# Editing a minibinder against epoxyqueuosine reductase QueH

The target was epoxyqueuosine reductase QueH from Thermotogota: MKPQRLLLHICCAPDATVAFVKLKERFEVEGLFYNPNIFPEEEYRKRCSAARDLAEAWSFLLHEGPYDWESWKALTRGYENVDEGGERCQLCIAHNLRQTAVFAKALGFEWFSTSLFTSRMKDLRMIESLGYRIGKETSVQFYYEPFRRAGGFDESVRHSRELGLYRQTYCGCPYSAQGANSNGPSGSTRAG

The starting 64-residue minibinder was: NEKDEFEKKVRKTLAKAVFIFLQRKDKEKLEKLIEEYAKIRSSKKYEELQKILFKKLQKVVENN

The two are predicted to dock like this:
């Protein structure tokens, strides 16, 4: 029996390495890079390019979504000063997962998941809950797996080094870097 | 093989069209496209119909 098809939302290439290795054991996997939250556009291009490099190196089909920055700004209006991990992050993640599920439905995928489960900085229970809710809304099955287990993070680092993948230093959202922007003169960056 | 590569190209072009309709918030065209592709995927004439769909999708992408 042929494996069912799964669309993997790729938040960044390093996190996607662990997700892909685990998911390809059960599914026929294609990727989607859709992250309108990433700012500035130069950072978006770096992360998208790394996802492209991964897809080439590991021979999976990558779909590149549009840079819907203006739609993301509208979505998060009024939540600019909310703490990271709060309401703004819930809106952001829900938006990206909903677009992933809609896209999965349109292309005939049975399943969707996200490389966000590799991230050590995300609330996996919140993402899991959002994914199941969105899956019901869109009639696409959501696949949960906590890719970040202790071995998973080390594996993402190892894969990234072997492949020369760009590794990001912040979430990508302009409001997640507020500490770096407020801590000093131009050129200051928050240690990741 | 050429059949697999063409199918991948169709799916990539379909993806671009889907995002165009999402960005425009054109729910009617999006739903029609989803429905059309689903019918084609279940058809005995999948390979033939997919070529026709591909030409239609190229126009959508080019005229964006």

Every structure and binding outcome here was predicted by computation, and nothing was measured.

## K12H

K12H lowered the predicted affinity relative to the starting design, which served as the first template. K12, in the binder's first helix, lay against L61 in a target loop. Histidine kept that contact, but binder A15 lost its hold on target H63. A rigid ring may have fitted less comfortably than lysine's flexible chain.

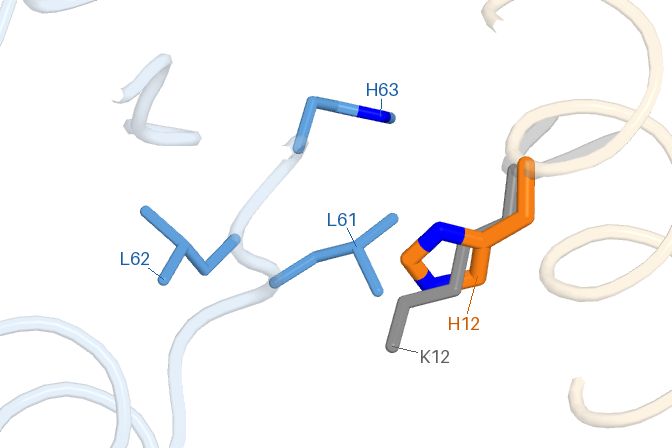
K12H near target L61, L62 and H63, with the old side chain in gray, the new one in orange and target residues in blue. Here and below, any dashes link polar atoms that lie close in one sampled model; the text follows the consensus of the predictions, so the two can differ.

## R41Y

The R41Y variant performed worse than the template in the prediction. R41, in the second helix, rested on target G108 but also sat near the positively charged R5. Tyrosine removed that charge pairing, yet lost G108 and only grazed R5, while binder R11 picked up target L61. Any relief from repulsion apparently did not cover the loss.

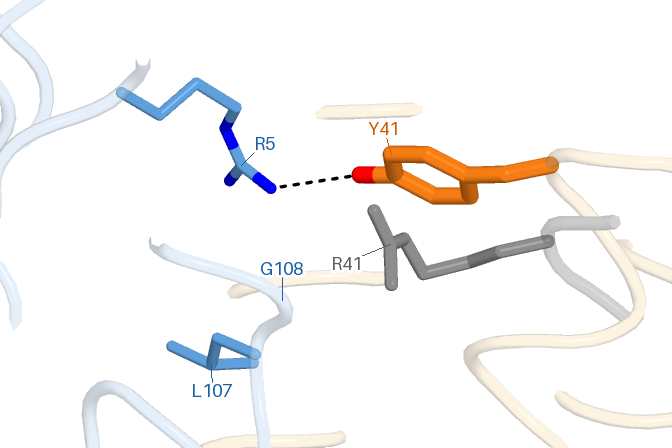
R41Y beside target R5, L107 and G108.

## K12Y

With K12Y, predicted binding deteriorated sharply. The binder could no longer be placed reliably, so there were no new contacts to compare with lysine's packing on target L61. Together with histidine, this suggested that rings suit the position poorly, and the larger ring more so.

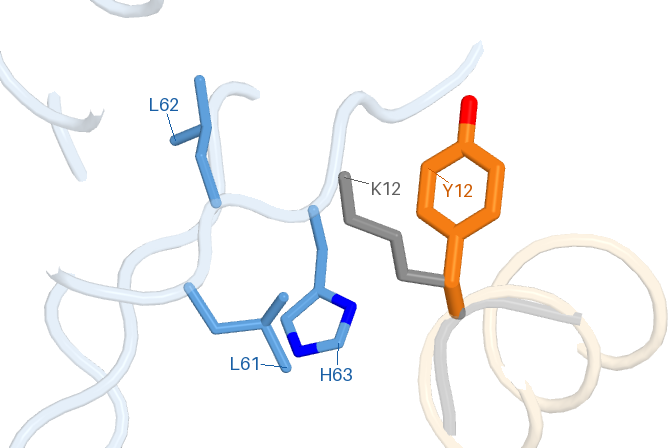
K12Y laid onto the template's pose, near target L61, L62 and H63.

## Y37K

Y37K was predicted to be strongly affinity-reducing. Y37, in the second helix, had leaned on L107 in a target helix, and the lysine variant had no dependable binding pose. A broad aromatic face can cover a leucine, which a thin, charged side chain probably could not do as well.

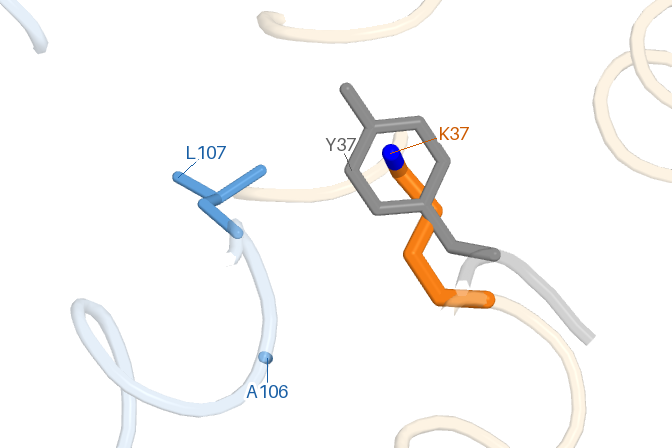
Y37K beside target A106 and L107.

## L14G

L14G sent predicted binding far below the template. L14 had met the same target L107 from the first helix, and without it no reliable complex emerged. Glycine removes the hydrophobic side chain and also tends to destabilize helices, so either effect could have been responsible.

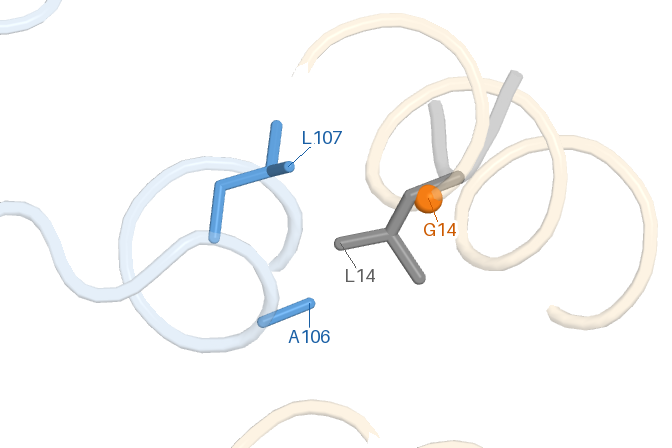
L14G laid onto the template's pose, next to target A106 and L107.

## R41H

Under R41H, computed affinity moved downward. Histidine gave up arginine's contact with target G108 and found no lasting partner, although binder R11 again gained target L61. Both rings tried here lost G108, which suggested that arginine's reach mattered more than its awkward proximity to target R5.

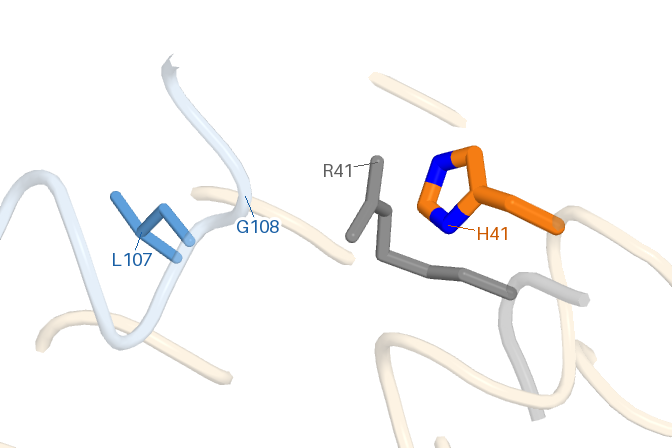
R41H near target L107 and G108.

## R11Q

Changing R11 to glutamine weakened the predicted binding. This first-helix arginine had formed a salt bridge with E30 on a target strand and touched L107, despite lying near target R5. Glutamine contacted only L61. Being shorter and neutral, it could not replace the ion pair, which likely explained the decline.

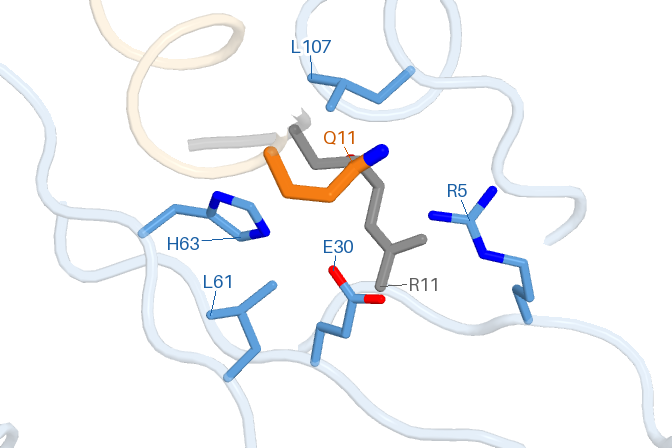
R11Q among target R5, E30, L61, H63 and L107.

## R11W

The R11W variant fared far worse than the template in the model. Where arginine had paired with target E30 and touched L107, tryptophan left the binder without a trustworthy pose. Losing the charge while forcing a bulky ring into a partly charged patch may explain why it did worse than glutamine.

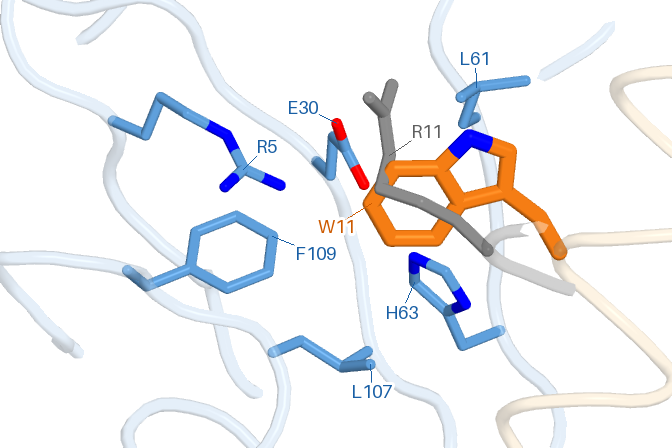
R11W among target R5, E30, L61, H63, L107 and F109.

## L22H

For L22H, predicted binding improved greatly. L22, late in the first helix, had touched only target V102. Histidine instead sat against P66 and F103 and hydrogen-bonded to D68. Binder F19 also gained target H63 and E64, while binder K8 lost L61 and A15 lost F103.

Histidine offers both a flat face and polar nitrogens, which plausibly suited a site where proline and phenylalanine sit near an aspartate. L22H was carried forward as the new template.

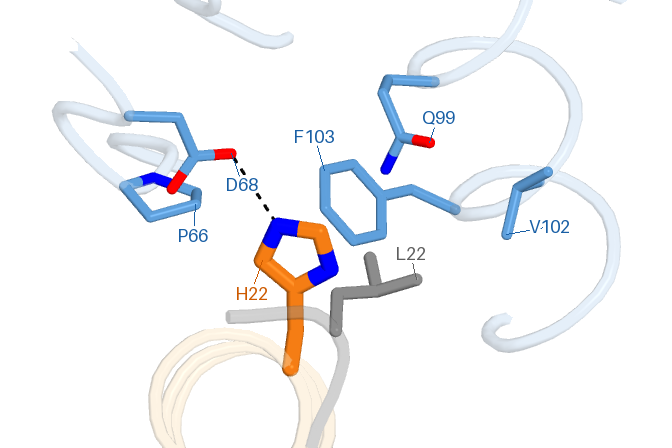
L22H among target P66, D68, Q99, V102 and F103.

## F19W on the L22H template

F19W came out as strongly affinity-reducing in the prediction. F19, in the first helix, had nestled among target L32, H63, E64, G65, P66 and F103. Tryptophan reached Y34 but let go of H63 and E64, and binder H22 lost both P66 and its hydrogen bond to D68.

Binder A15 shifted from target L107 to F103, V18 gained L107, and R11 hydrogen-bonded to the L107 backbone. These gains did not compensate, and the larger ring seemed to have pushed H22 out of position.

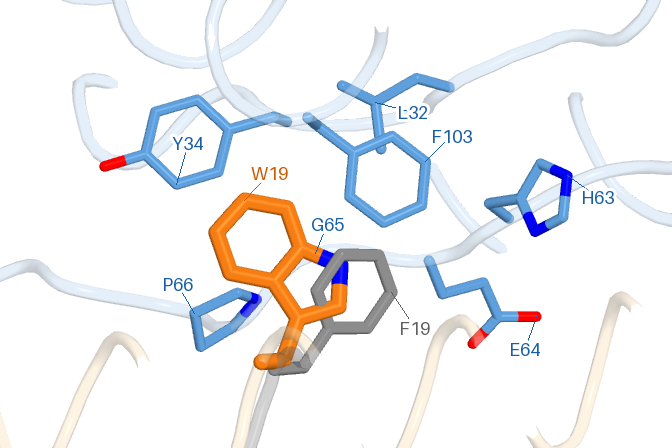
F19W among target L32, Y34, H63, E64, G65, P66 and F103.

## A15G

A15G put predicted binding well below the template. The methyl group of A15, in the first helix, had fitted against target H63 and L107. Glycine only brushed F103 and L107, and binder H22 lost F103. Even this small side chain appeared to fill useful space, though a floppier helix may also have contributed.

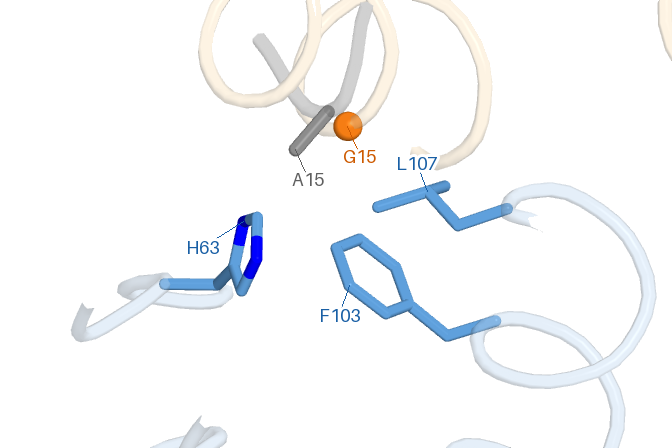
A15G beside target H63, F103 and L107.

## V10F

Under V10F, predicted affinity moved upward. Neither valine nor phenylalanine at this first-helix position made steady contact with the target. Elsewhere, binder K8 and R11 gained target L61 and V18 gained L107, while R11 stopped packing against E30 but kept the salt bridge.

The benefit was presumably indirect, perhaps from a change in how the helix sat, but the contacts did not establish the cause. V10F joined L22H in the template.

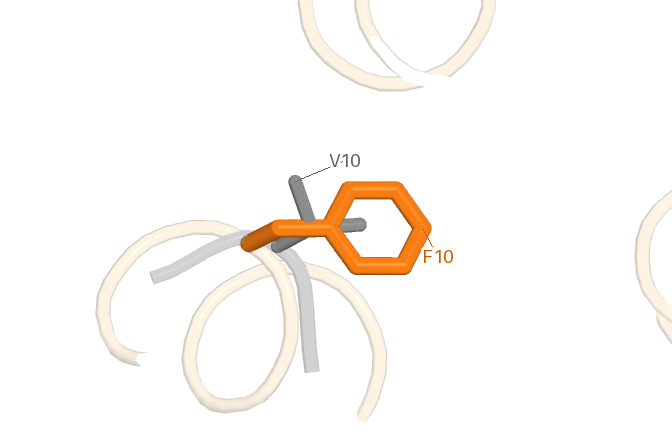
V10F, with no target residue close enough to be drawn.

## H22M

H22M lowered the modelled affinity. Histidine had contacted target P66, Q99 and F103 and hydrogen-bonded to D68. Methionine kept Q99 and F103 and added V102, but lost P66 and the hydrogen bond.

Binder Q23 took over bonding to D68, A15 gained F103 and I34 gained K105, whereas K8 lost L61 and R11 lost its R5 packing and a salt bridge to E28. As with the original leucine, a purely nonpolar side chain seemed a poorer match than histidine.

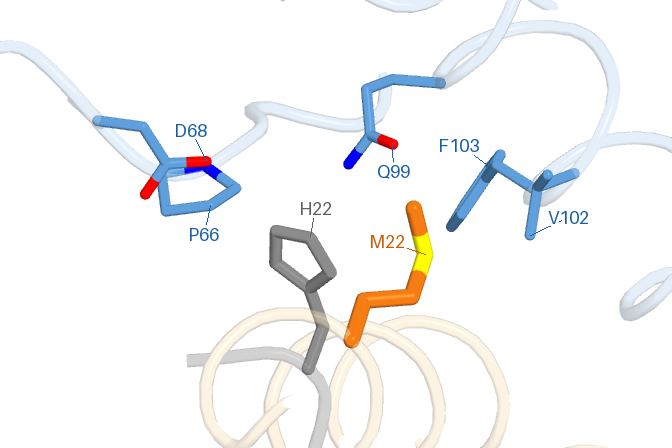
H22M among target P66, D68, Q99, V102 and F103.

## R11L

The R11L variant was predicted to bind less well than the template. Here R11 formed salt bridges with target E28 and E30 and lay against R5 and L61. Leucine retained only L61. Binder V18 also lost target L107, and binder R41 came near the like-charged R5. Hydrophobic contact alone seemed an inadequate substitute for the ion pairs.

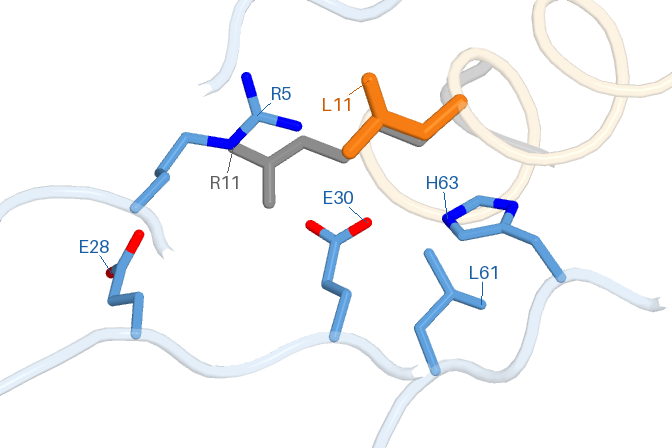
R11L among target R5, E28, E30, L61 and H63.

## F19W on the V10F/L22H template

With F19W in this background, predicted binding again deteriorated sharply. Tryptophan once more traded target H63 and E64 for Y34, and binder A15 moved from L107 to F103. Binder H22 lost P66 and hydrogen-bonded to Q99 instead of D68. The recurring pattern supported the idea that tryptophan was too large to leave H22 undisturbed.

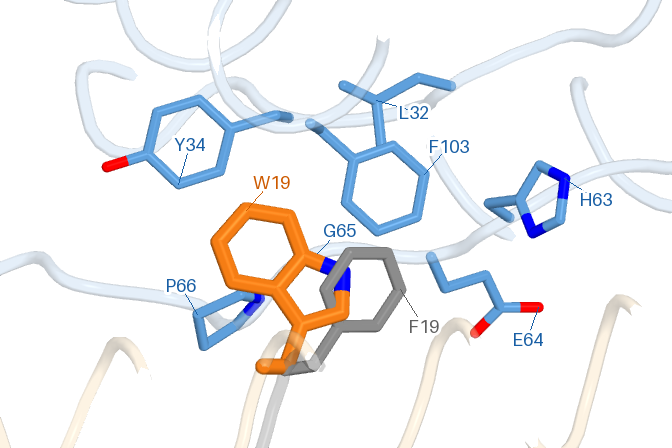
F19W in the V10F/L22H background, among target L32, Y34, H63, E64, G65, P66 and F103.

## R11D

R11D was classed as strongly affinity-reducing in the prediction, and no reliable pose was found. It put a short, negative side chain where arginine had bridged to target E28 and E30. Repulsion from those glutamates probably outweighed any attraction to target R5.

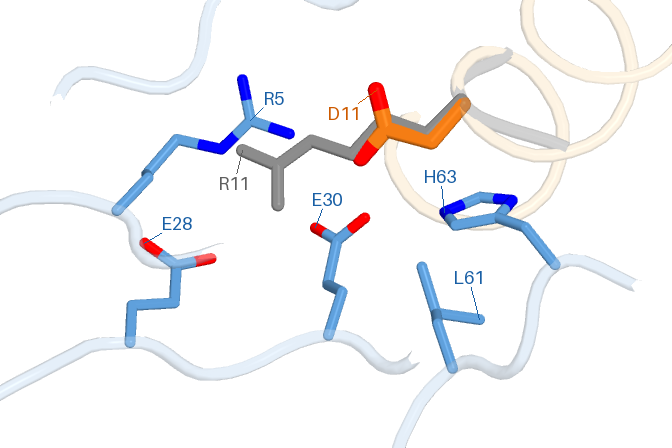
R11D laid onto the template's pose, among target R5, E28, E30, L61 and H63.

## K12L

K12L left predicted binding about level with the template, and it was not carried forward. Leucine lay against target L61 just as lysine had. The position therefore seemed to need aliphatic contact more than charge, although the two rings had been tested on an earlier template.

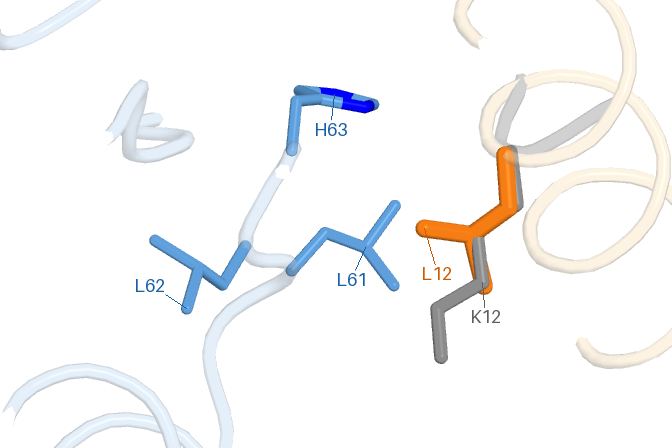
K12L near target L61, L62 and H63.

## K25G

Under K25G, computed affinity hardly moved, and the template kept its lysine. K25, in the binder loop after the first helix, had only skimmed target S71, and glycine made no steady contact. There was probably little to lose at this edge of the interface.

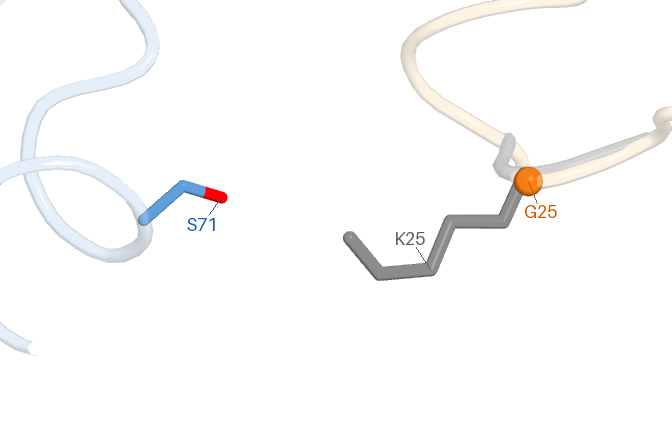
K25G near target S71.

## What the predictions favored for QueH

The best design carried V10F and L22H, had a confidently modelled interface, and was predicted to bind far better than the start.

Its sequence was: NEKDEFEKKFRKTLAKAVFIFHQRKDKEKLEKLIEEYAKIRSSKKYEELQKILFKKLQKVVENN

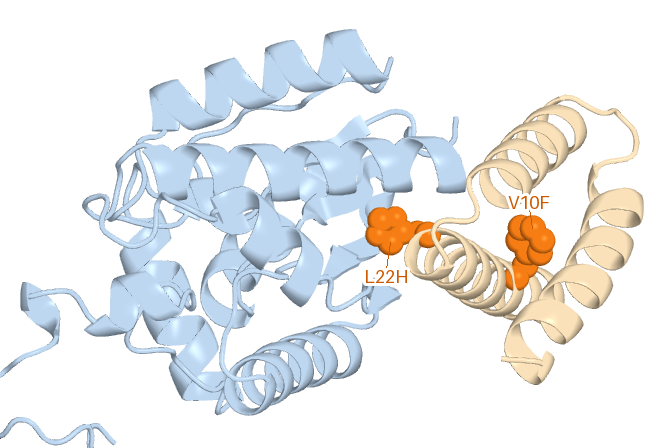
The whole final complex, with the target in pale blue, the binder in pale orange and side chains that differ from the start as orange spheres.

The predictions favored a close-fitting hydrophobic face over the target's F103, A106 and L107, supplied by binder L14, A15, V18, I34 and Y37. Glycine at 14 or 15 and lysine at 37 were very costly, while V18 and I34 were never edited. Position 19 preferred phenylalanine to the bulkier tryptophan against target L32, F103 and the H63 to P66 stretch. Beside it, position 22 did best with histidine, a ring that could both rest on target P66 and F103 and hydrogen-bond to D68.

Near target E28 and E30, the models favored a long, positive side chain at binder position 11. Arginine beat glutamine and leucine, and beat tryptophan and aspartate by a wide margin. Arginine was also preferred to rings at 41, where it reached target G108, so the nearby R5 was not enough reason to remove either charge.

Position 12 accepted lysine or leucine against target L61, but histidine and especially tyrosine were disfavored. Position 25 tolerated losing its side chain, and phenylalanine at 10 helped the predicted binding without steadily touching the target.